Designing a minibinder against a CHCH domain-containing protein from Caryophyllales

The surface this binder covers is mostly helical, with hydrophobic side chains in the middle and lysines, glutamates and polar loops around the edge. It belongs to a CHCH domain-containing protein from Caryophyllales, and the sequence used may be just one domain. Every structure and every verdict on binding here comes from computation, with no experiment behind it.

Target sequence: MAASAVDAVGEPIPTSAVLMASSKHIGLRCHGENVEFLKCKKKDSNPEKCLDKGNQVTRCVFGLLRDLHQRCTKEMDSYVGCMYYHTNEFDLCRKEQQEFEKACPLE

Starting binder, 84 residues: MEDIDELLDKNFDDDLVEFLDEIKKYAEEGKLDPKEREILVQDLLVLRIQLAIYAPSDEDVDYDDVQKIDKIIEELLKYIAKKQ

Backbone model:
């Protein structure tokens, strides 16, 4: 696998395809956490400095990804698969994106 | 007032590259014991999440920049795993 490391709780690191497919949902649900992390990084880019803010981001994101997969299993798998196959080319996966967003609406 | 979206759009790709360069320096200069590896992997994971959030500002997204940055993240994850 391209990434063999795990996060702080031992879960495999999500692929870029999973994150890109879920990006709109992540941006809405986890906006505050992501903003606080970026503010911390702009203040001090040392990897050790922003661990607490980073943990808040991953807690929010992993919970959301689990929720999405439980509610929209087929649609999410289809969209993620399309993005993986086409190396995250959104324009090539708009059909799968529409079905995913229909099954799991953005709020 | 100036919001986070405007700040991110202005320099976001340059900021991510700079953050990734700091991780690379840390990984090259450190011993990468298990604690240091965990720190870097977590930081890379969150940066991958940040990249994903801003890729779908979509009709004008620069796919080349997004793909380049994600490739850097992936290479760093491989480097950290291999160095031990």
């Amino acid at each position: 696998m391209a990434a063999s490391a795990v996060d702080a709780v031992g879960e495999p690191i999500p692929t870029s395809a999973v994150l890109m497919a879920s990006s709109k949902h992540i941006g809405l649900r986890c906006h505050g956490e992501n903003v606080e992390f970026l503010k911390c990084k702009k203040k001090d880019s040392n990897p050790e400095k922003c661990l607490d803010k980073g943990n808040q981001v991953t807690r929010c994101v992993f919970g959301l990804l689990r929720d999405l997969h439980q509610r929209c299993t087929k649609e999410m798998d289809s969209y993620v698969g399309c993005m993986y196959y086409h190396t995250n080319e959104f324009d090539l996966c708009r059909k799968e994106q529409q079905e995913f967003e229909k099954a799991c609406p953005l709020e | 007032m100036e919001d986070i979206d405007e700040l991110l759009d202005k320099n976001f790709d340059d900021d991510l590259v700079e953050f990734l360069d700091e991780i690379k320096k840390y990984a090259e200069e450190g011993k990468l014991d298990p604690k240091e590896r965990e720190i870097l992997v977590q930081d890379l994971l969150v940066l991958r999440i940040q990249l994903a959030i801003y890729a779908p500002s979509d009709e004008d997204v620069d796919y080349d920049d997004v793909q380049k940055i994600d490739k850097i993240i992936e290479e760093l994850l491989k480097y950290i795993a291999k160095k031990q």

In the starting model, the binder's third helix lies along the target, with L45, V46, I49 and I53 against largely nonpolar surface. The first two helices meet the target around V35 to E48, and the fourth reaches its S16, T87 and F90. A script chooses the mutations, all on the binder, and each trial is compared with the current lead, initially this starting design.

Trial 1 combines R48→L and I53→A, and predicted affinity decreases sharply. R48 hydrogen bonds to the backbone of target P14 and lies against S16 and L19, whereas leucine only grazes L19. I53 covers target I26, G27 and N34, of which alanine keeps just I26. The binder also moves on the target. Either loss could explain the result.

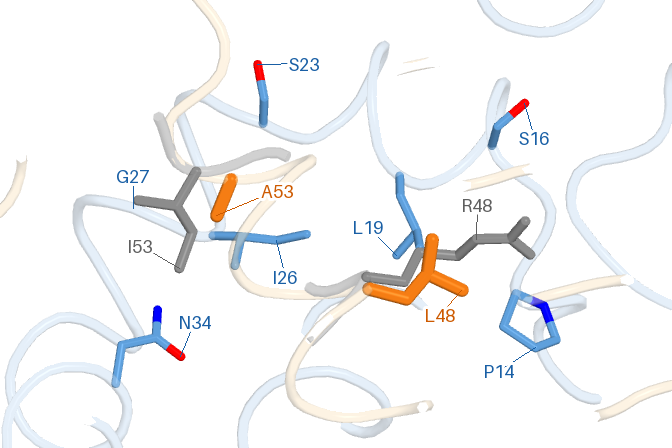
R48→L and I53→A near target P14, L19, I26 and N34, with old side chains in gray, new ones in orange and target residues in blue. Here and below, any dashes link polar atoms that lie close in one sampled model; the discussion ignores those that don't recur across predictions.

Trial 2 makes M1→N, which scores below the current lead. Neither residue holds a consistent contact with the target, and the one change elsewhere is that binder P56 reaches target F90. The contacts don't explain the drop.

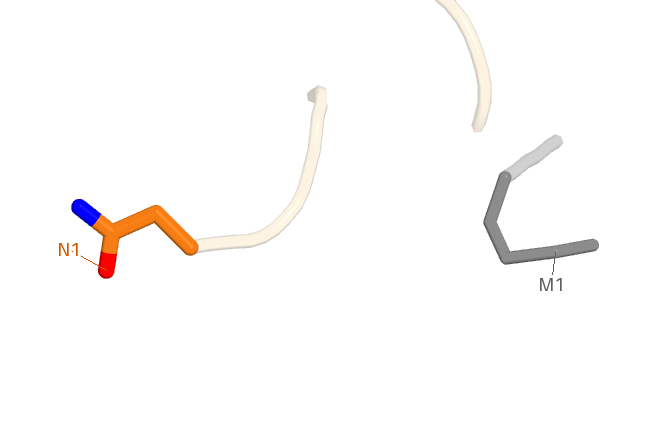
M1→N, with the old binder laid onto the new pose and no target residue close enough to draw.

Trial 3 pairs L8→F with I39→R and is computed to be unfavorable. Phenylalanine makes less contact with target L38 than leucine does. Arginine keeps target E48 and trades P47 for L51, while binder D43 loses its salt bridge to target K41. Perhaps the new positive charge disturbs that pair, but the two mutations aren't separated.

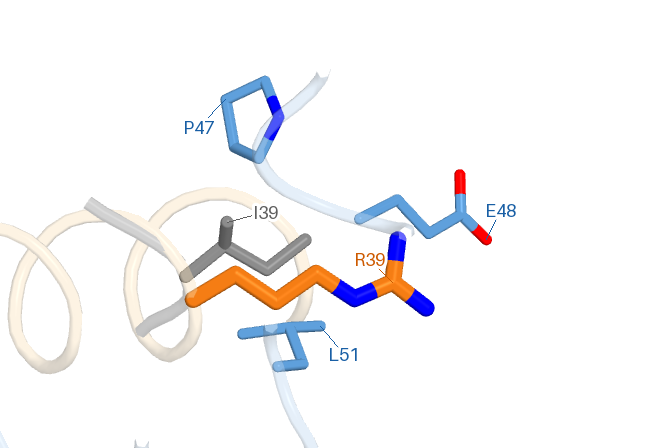
I39→R beside target P47, E48 and L51.

In trial 4, Y26→A with V41→E ranks worse. Y26 rests against target P47 and E48 and hydrogen bonds to the latter, and alanine gives up all of this. V41 only brushes target V6 and I13, while glutamate comes up against D7. A lost ring and two neighboring acids are both plausible costs.

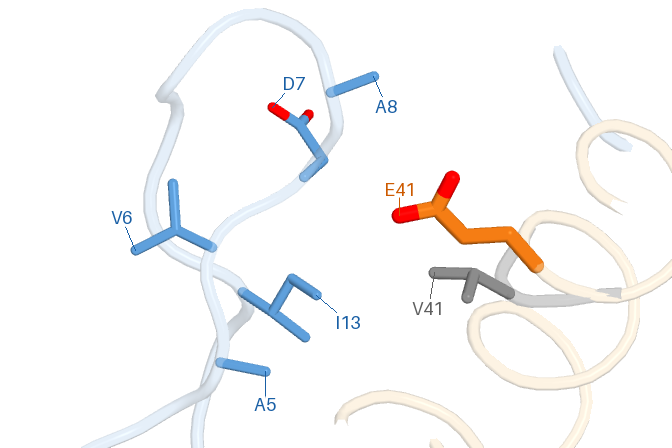
V41→E near target V6, D7 and I13.

Trial 5 introduces L8→M, I39→L, L45→K and I53→F, a set predicted to be strongly deleterious. M8 lets go of target L38, and L39 swaps target P47 for L51. K45 abandons target T58 and F62, a patch that probably suits a hydrocarbon better than a charge. F53 adds target C30 and V57, but the binder sits differently and its Q42 loses hydrogen bonds to target N55 and T58. Extra contact at one site doesn't rescue the set.

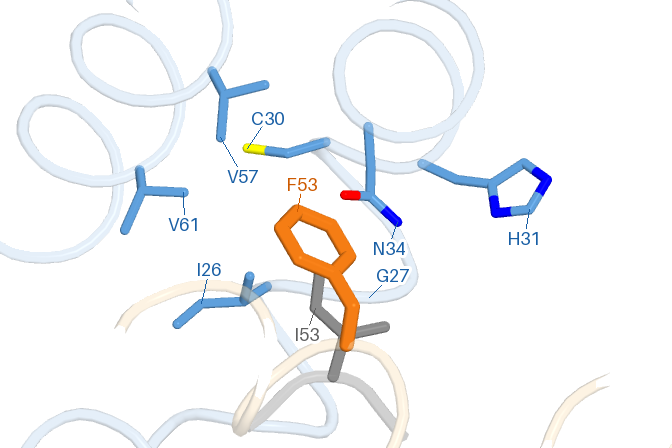
I53→F among target I26, G27, C30, N34 and V57.

With V41→P, D43→G, L45→F and K78→E in trial 6, the design scores far below the current lead. The binder can't be placed reliably, so there are no new contacts to read. Proline and glycine both tend to destabilize helices, and here they land in the main binding helix. Glycine also removes the acid that pairs with target K41.

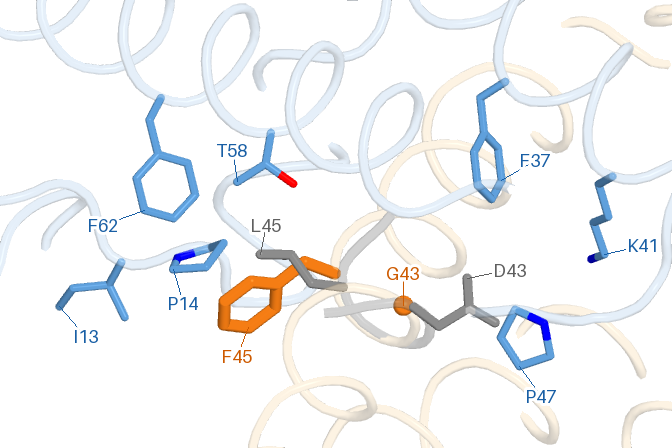
L45→F and D43→G with target K41, P47, T58 and F62.

Trial 7 is Q67→E alone, and predicted affinity decreases steeply. Q67 hydrogen bonds to the backbone of target T87, which glutamate scarcely reaches. Binder I53 also slips off target G27 and N34. An amide can donate a hydrogen bond to a backbone carbonyl and a carboxylate cannot, which may be the difference. Nearby target E89 could also repel the new charge.

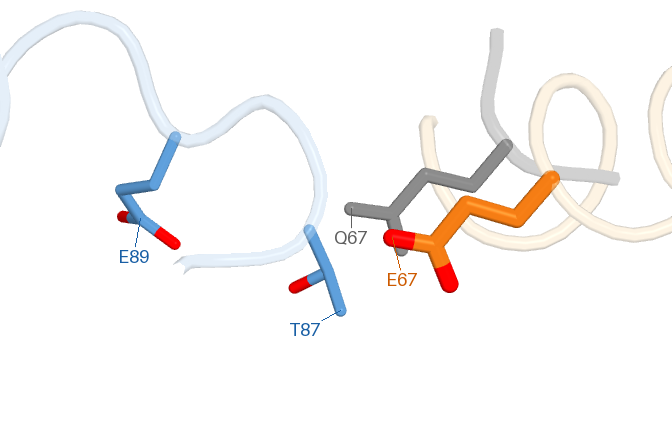
Q67→E next to target T87 and E89.

Trial 8 brings E2→D and E22→I, and the pair is computed to be favorable. Position 2 stays off the target with either acid. E22 skims target S45, and isoleucine lightly touches P47 as well. Elsewhere, binder Y26 gains a hydrogen bond to target N46, and binder E38 meets target A8. A nonpolar residue may help this edge settle, though neither mutation is tested alone. Both go into the current lead.

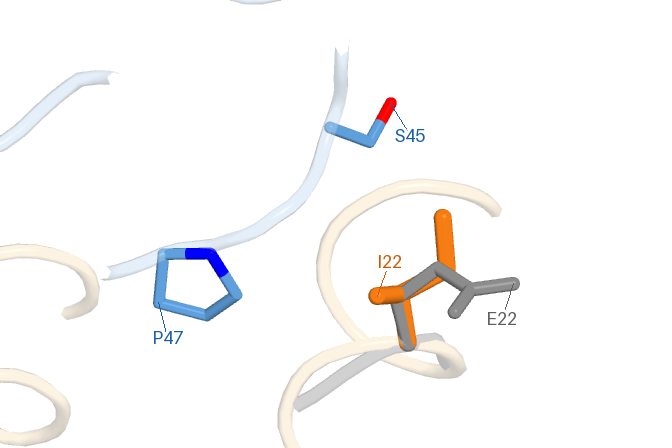
E22→I near target S45 and P47.

L8→M, in trial 9, is predicted to be neutral. In the current lead L8 has drifted off the target, and methionine restores the contact with target L38. Binder S57 picks up target F90 and R94, while binder E38 and P56 lose their contacts. These changes may cancel, and the mutation isn't kept.

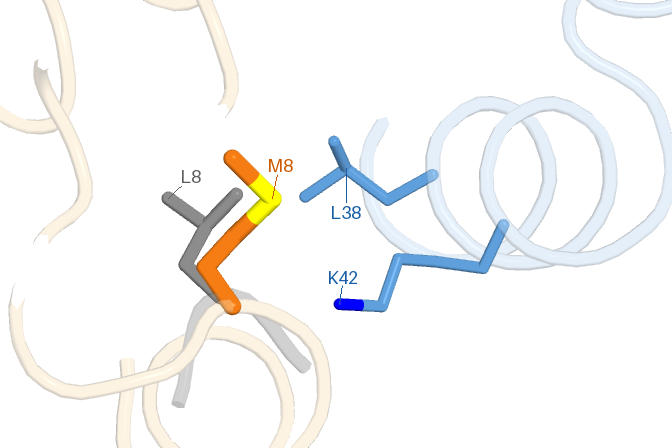
L8→M beside target L38 and K42.

Trial 10 tries P56→A, which ranks better. Proline touches target M20 and F90, and alanine only F90, so the local contacts don't explain the gain. Alanine suits a helix better and may let the end of the third helix relax. Farther away, binder M1 meets target H31 and binder L8 returns to target L38. This becomes the current lead.

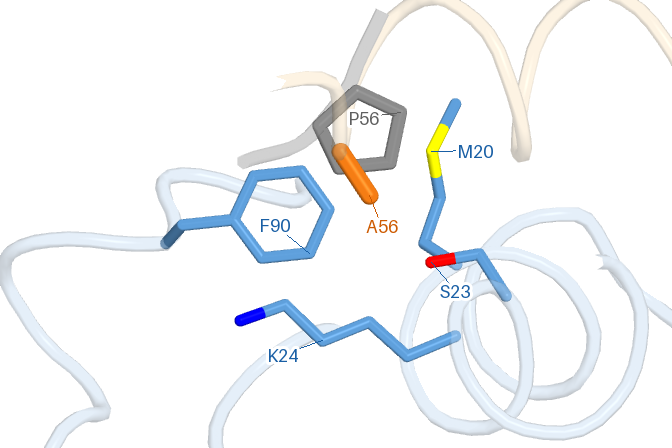
P56→A with target M20, S23, K24 and F90.

Trial 11 makes F19→W, and predicted affinity is essentially unchanged. Phenylalanine lies against target K41 and S45, and the larger indole extends to L38 and K42. There is room for it, but the extra coverage brings no clear benefit, so the current lead stays.

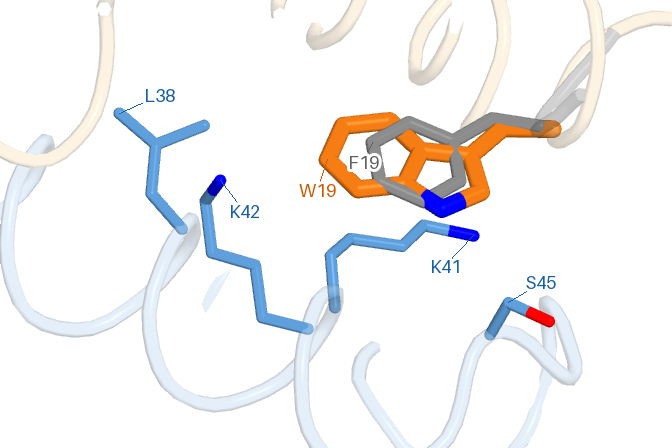
F19→W against target L38, K41, K42 and S45.

Trial 12 combines I22→H, A52→L, A55→Y and D70→P and ranks far worse. No trustworthy complex emerges, so any explanation rests on the old contacts. A52 and A55 both sit against target M20, where larger side chains may not fit. Proline removes the hydrogen bond from D70 to target S16 and probably strains the fourth helix. I22 has only light contacts to lose.

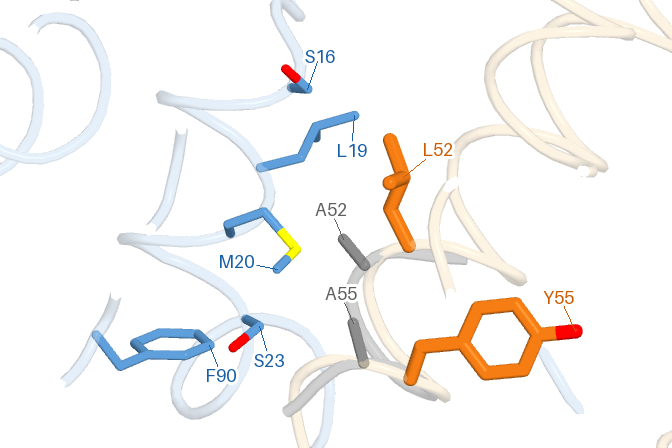
A52→L and A55→Y near target L19, M20 and F90.

In trial 13, I53→V with D58→T scores level with the current lead. Valine keeps target I26 and G27 but loses N34, and position 58 is off the target either way. Binder Y63 loses its hydrogen bonds to target T87, while binder L77 reaches target A5. A slightly smaller branched residue seems tolerable at 53, but neither mutation is carried forward.

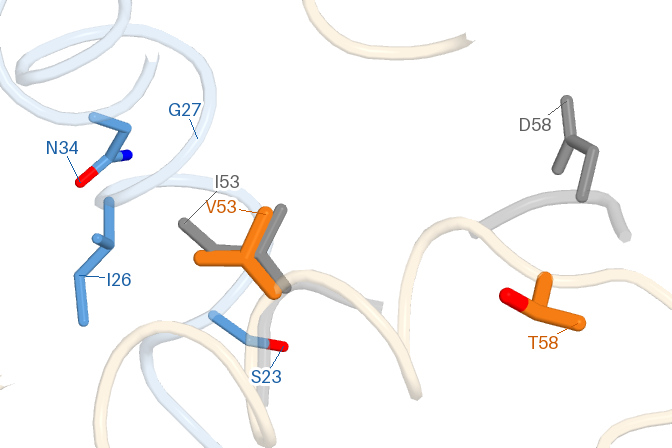
I53→V near target I26, G27 and N34.

Trial 14 pairs I22→L with R48→Y and is computed to be highly unfavorable. L22 loses the light touch on target S45 and P47. Tyrosine covers target S16 and L19 as arginine does, and even hydrogen bonds to the S16 backbone, so its own contacts don't account for the drop. At the other end of the interface, binder L7 loses target V35 and a backbone hydrogen bond to target K42.

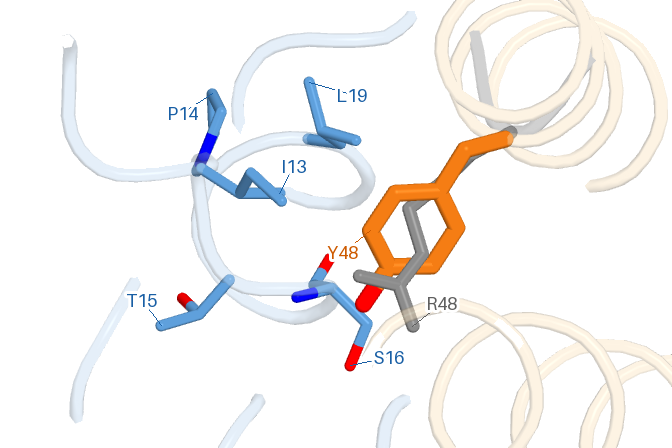
R48→Y beside target P14, S16 and L19.

For trial 15, R48→L and D70→A, predicted affinity decreases greatly. Leucine keeps target S16 and L19 this time, but alanine can't replace the hydrogen bond from D70 to S16. The binder shifts, and its I4 and L7 lose contacts with the target. Every replacement of R48 so far accompanies a large drop, which suggests arginine matters, although it is never changed alone.

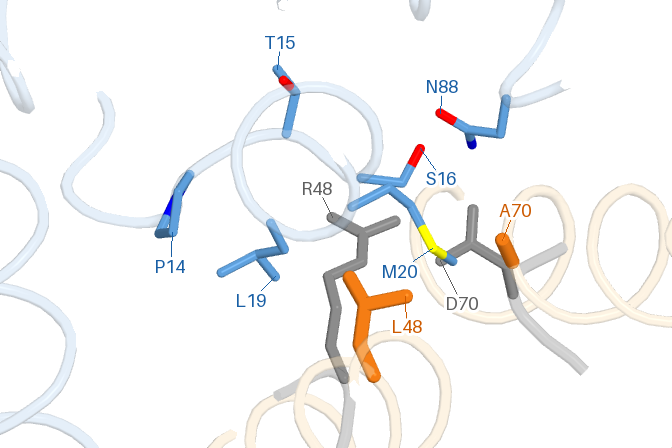
R48→L and D70→A around target S16, L19, M20 and N88.

Trial 16 makes F19→Q, which is predicted to be deleterious. Glutamine keeps target K41 but loses S45, and binder F12 and L47 come away from target L38 and F37. Since tryptophan is tolerated here, the position probably needs a broad aromatic face to lie against the hydrocarbon part of the target's lysine.

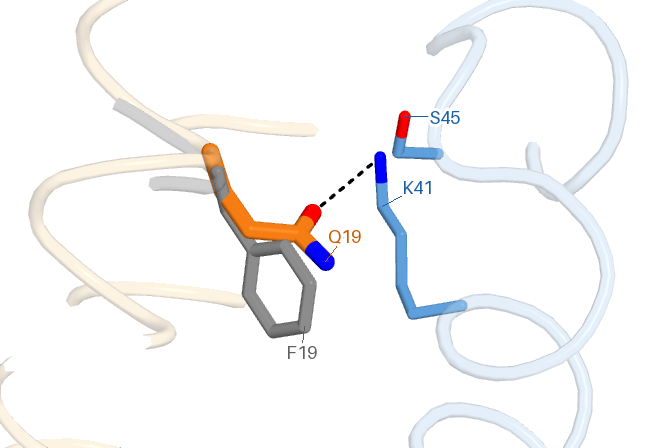
F19→Q with target K41 and S45.

Trial 17 combines L8→M, F19→W, I53→V and Q67→N and scores above the current lead. M8 holds target L38, W19 spreads across target L38, K41, K42 and S45, and V53 keeps target I26 and G27. N67 preserves the hydrogen bond to the target's T87 backbone and adds one to N88. The first three mutations appeared in neutral trials, making asparagine a tempting explanation, but it isn't isolated and the combination may be what counts. All four join the current lead.

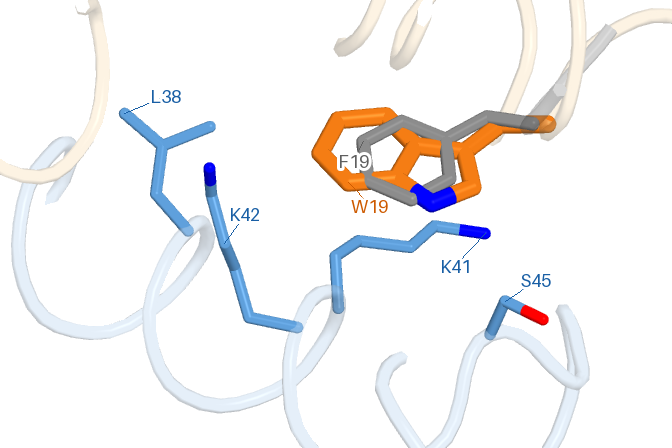
F19→W alongside target L38, K41, K42 and S45.

Trial 18 introduces D2→Y, D3→I, L40→F and Q50→K, and the design ranks much worse. I3 loses target V35 and the salt bridge to K39, and F40 leaves target P47. K50 gives up the hydrogen bond to target N34 along with contacts to F37 and L38. Y2 now touches target P47, a sign that the binder has been repositioned. With so much lost together, no single mutation can be blamed.

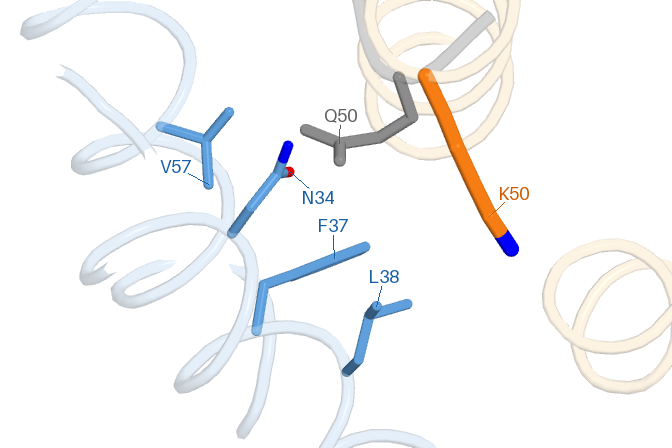
Q50→K near target N34, F37, L38 and V57.

The best design overall is the one from trial 17, carrying E2→D, L8→M, F19→W, E22→I, I53→V, P56→A and Q67→N. It ranks far better than the start, and its interface is predicted with confidence.

Final binder: MDDIDELMDKNFDDDLVEWLDIIKKYAEEGKLDPKEREILVQDLLVLRIQLAVYAASDEDVDYDDVNKIDKIIEELLKYIAKKQ

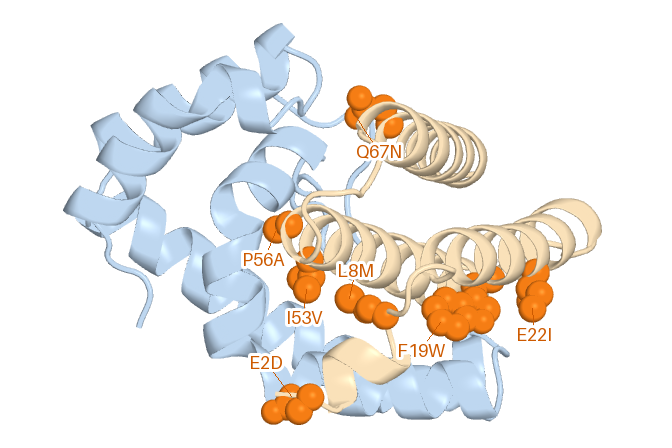
The whole final complex, with the target in pale blue, the binder in pale orange and side chains that differ from the start as orange spheres.

For this target, the predictions favor an intact third helix with aliphatic side chains at binder positions 45, 46, 49 and 53, facing target L19, I26, F37, V57, V61 and F62. Either isoleucine or valine serves at 53, and the alanines at 52 and 55 fit close to target M20. Along the edge, the models favor an aromatic ring at binder position 19 against target K41, and keep binder Y26 beside target P47.

Around that core, the favored designs keep specific polar partners. Binder D3, D15 and D43 pair with target K39, K42 and K41, respectively. Binder Q42 bonds to target N55 and T58, binder Q50 to target N34, binder R48 to the target's P14 backbone, and binder D70 to target S16. Binder position 67 does best with a neutral amide facing target T87.

The clearest things to avoid, from single mutations, are glutamate at 67 and glutamine at 19, with an unexplained penalty for asparagine at 1. Combined mutations also argue, less firmly, against replacing R48, putting lysine at 45 or 50, crowding 52 and 55, or placing proline or glycine within the binding helices.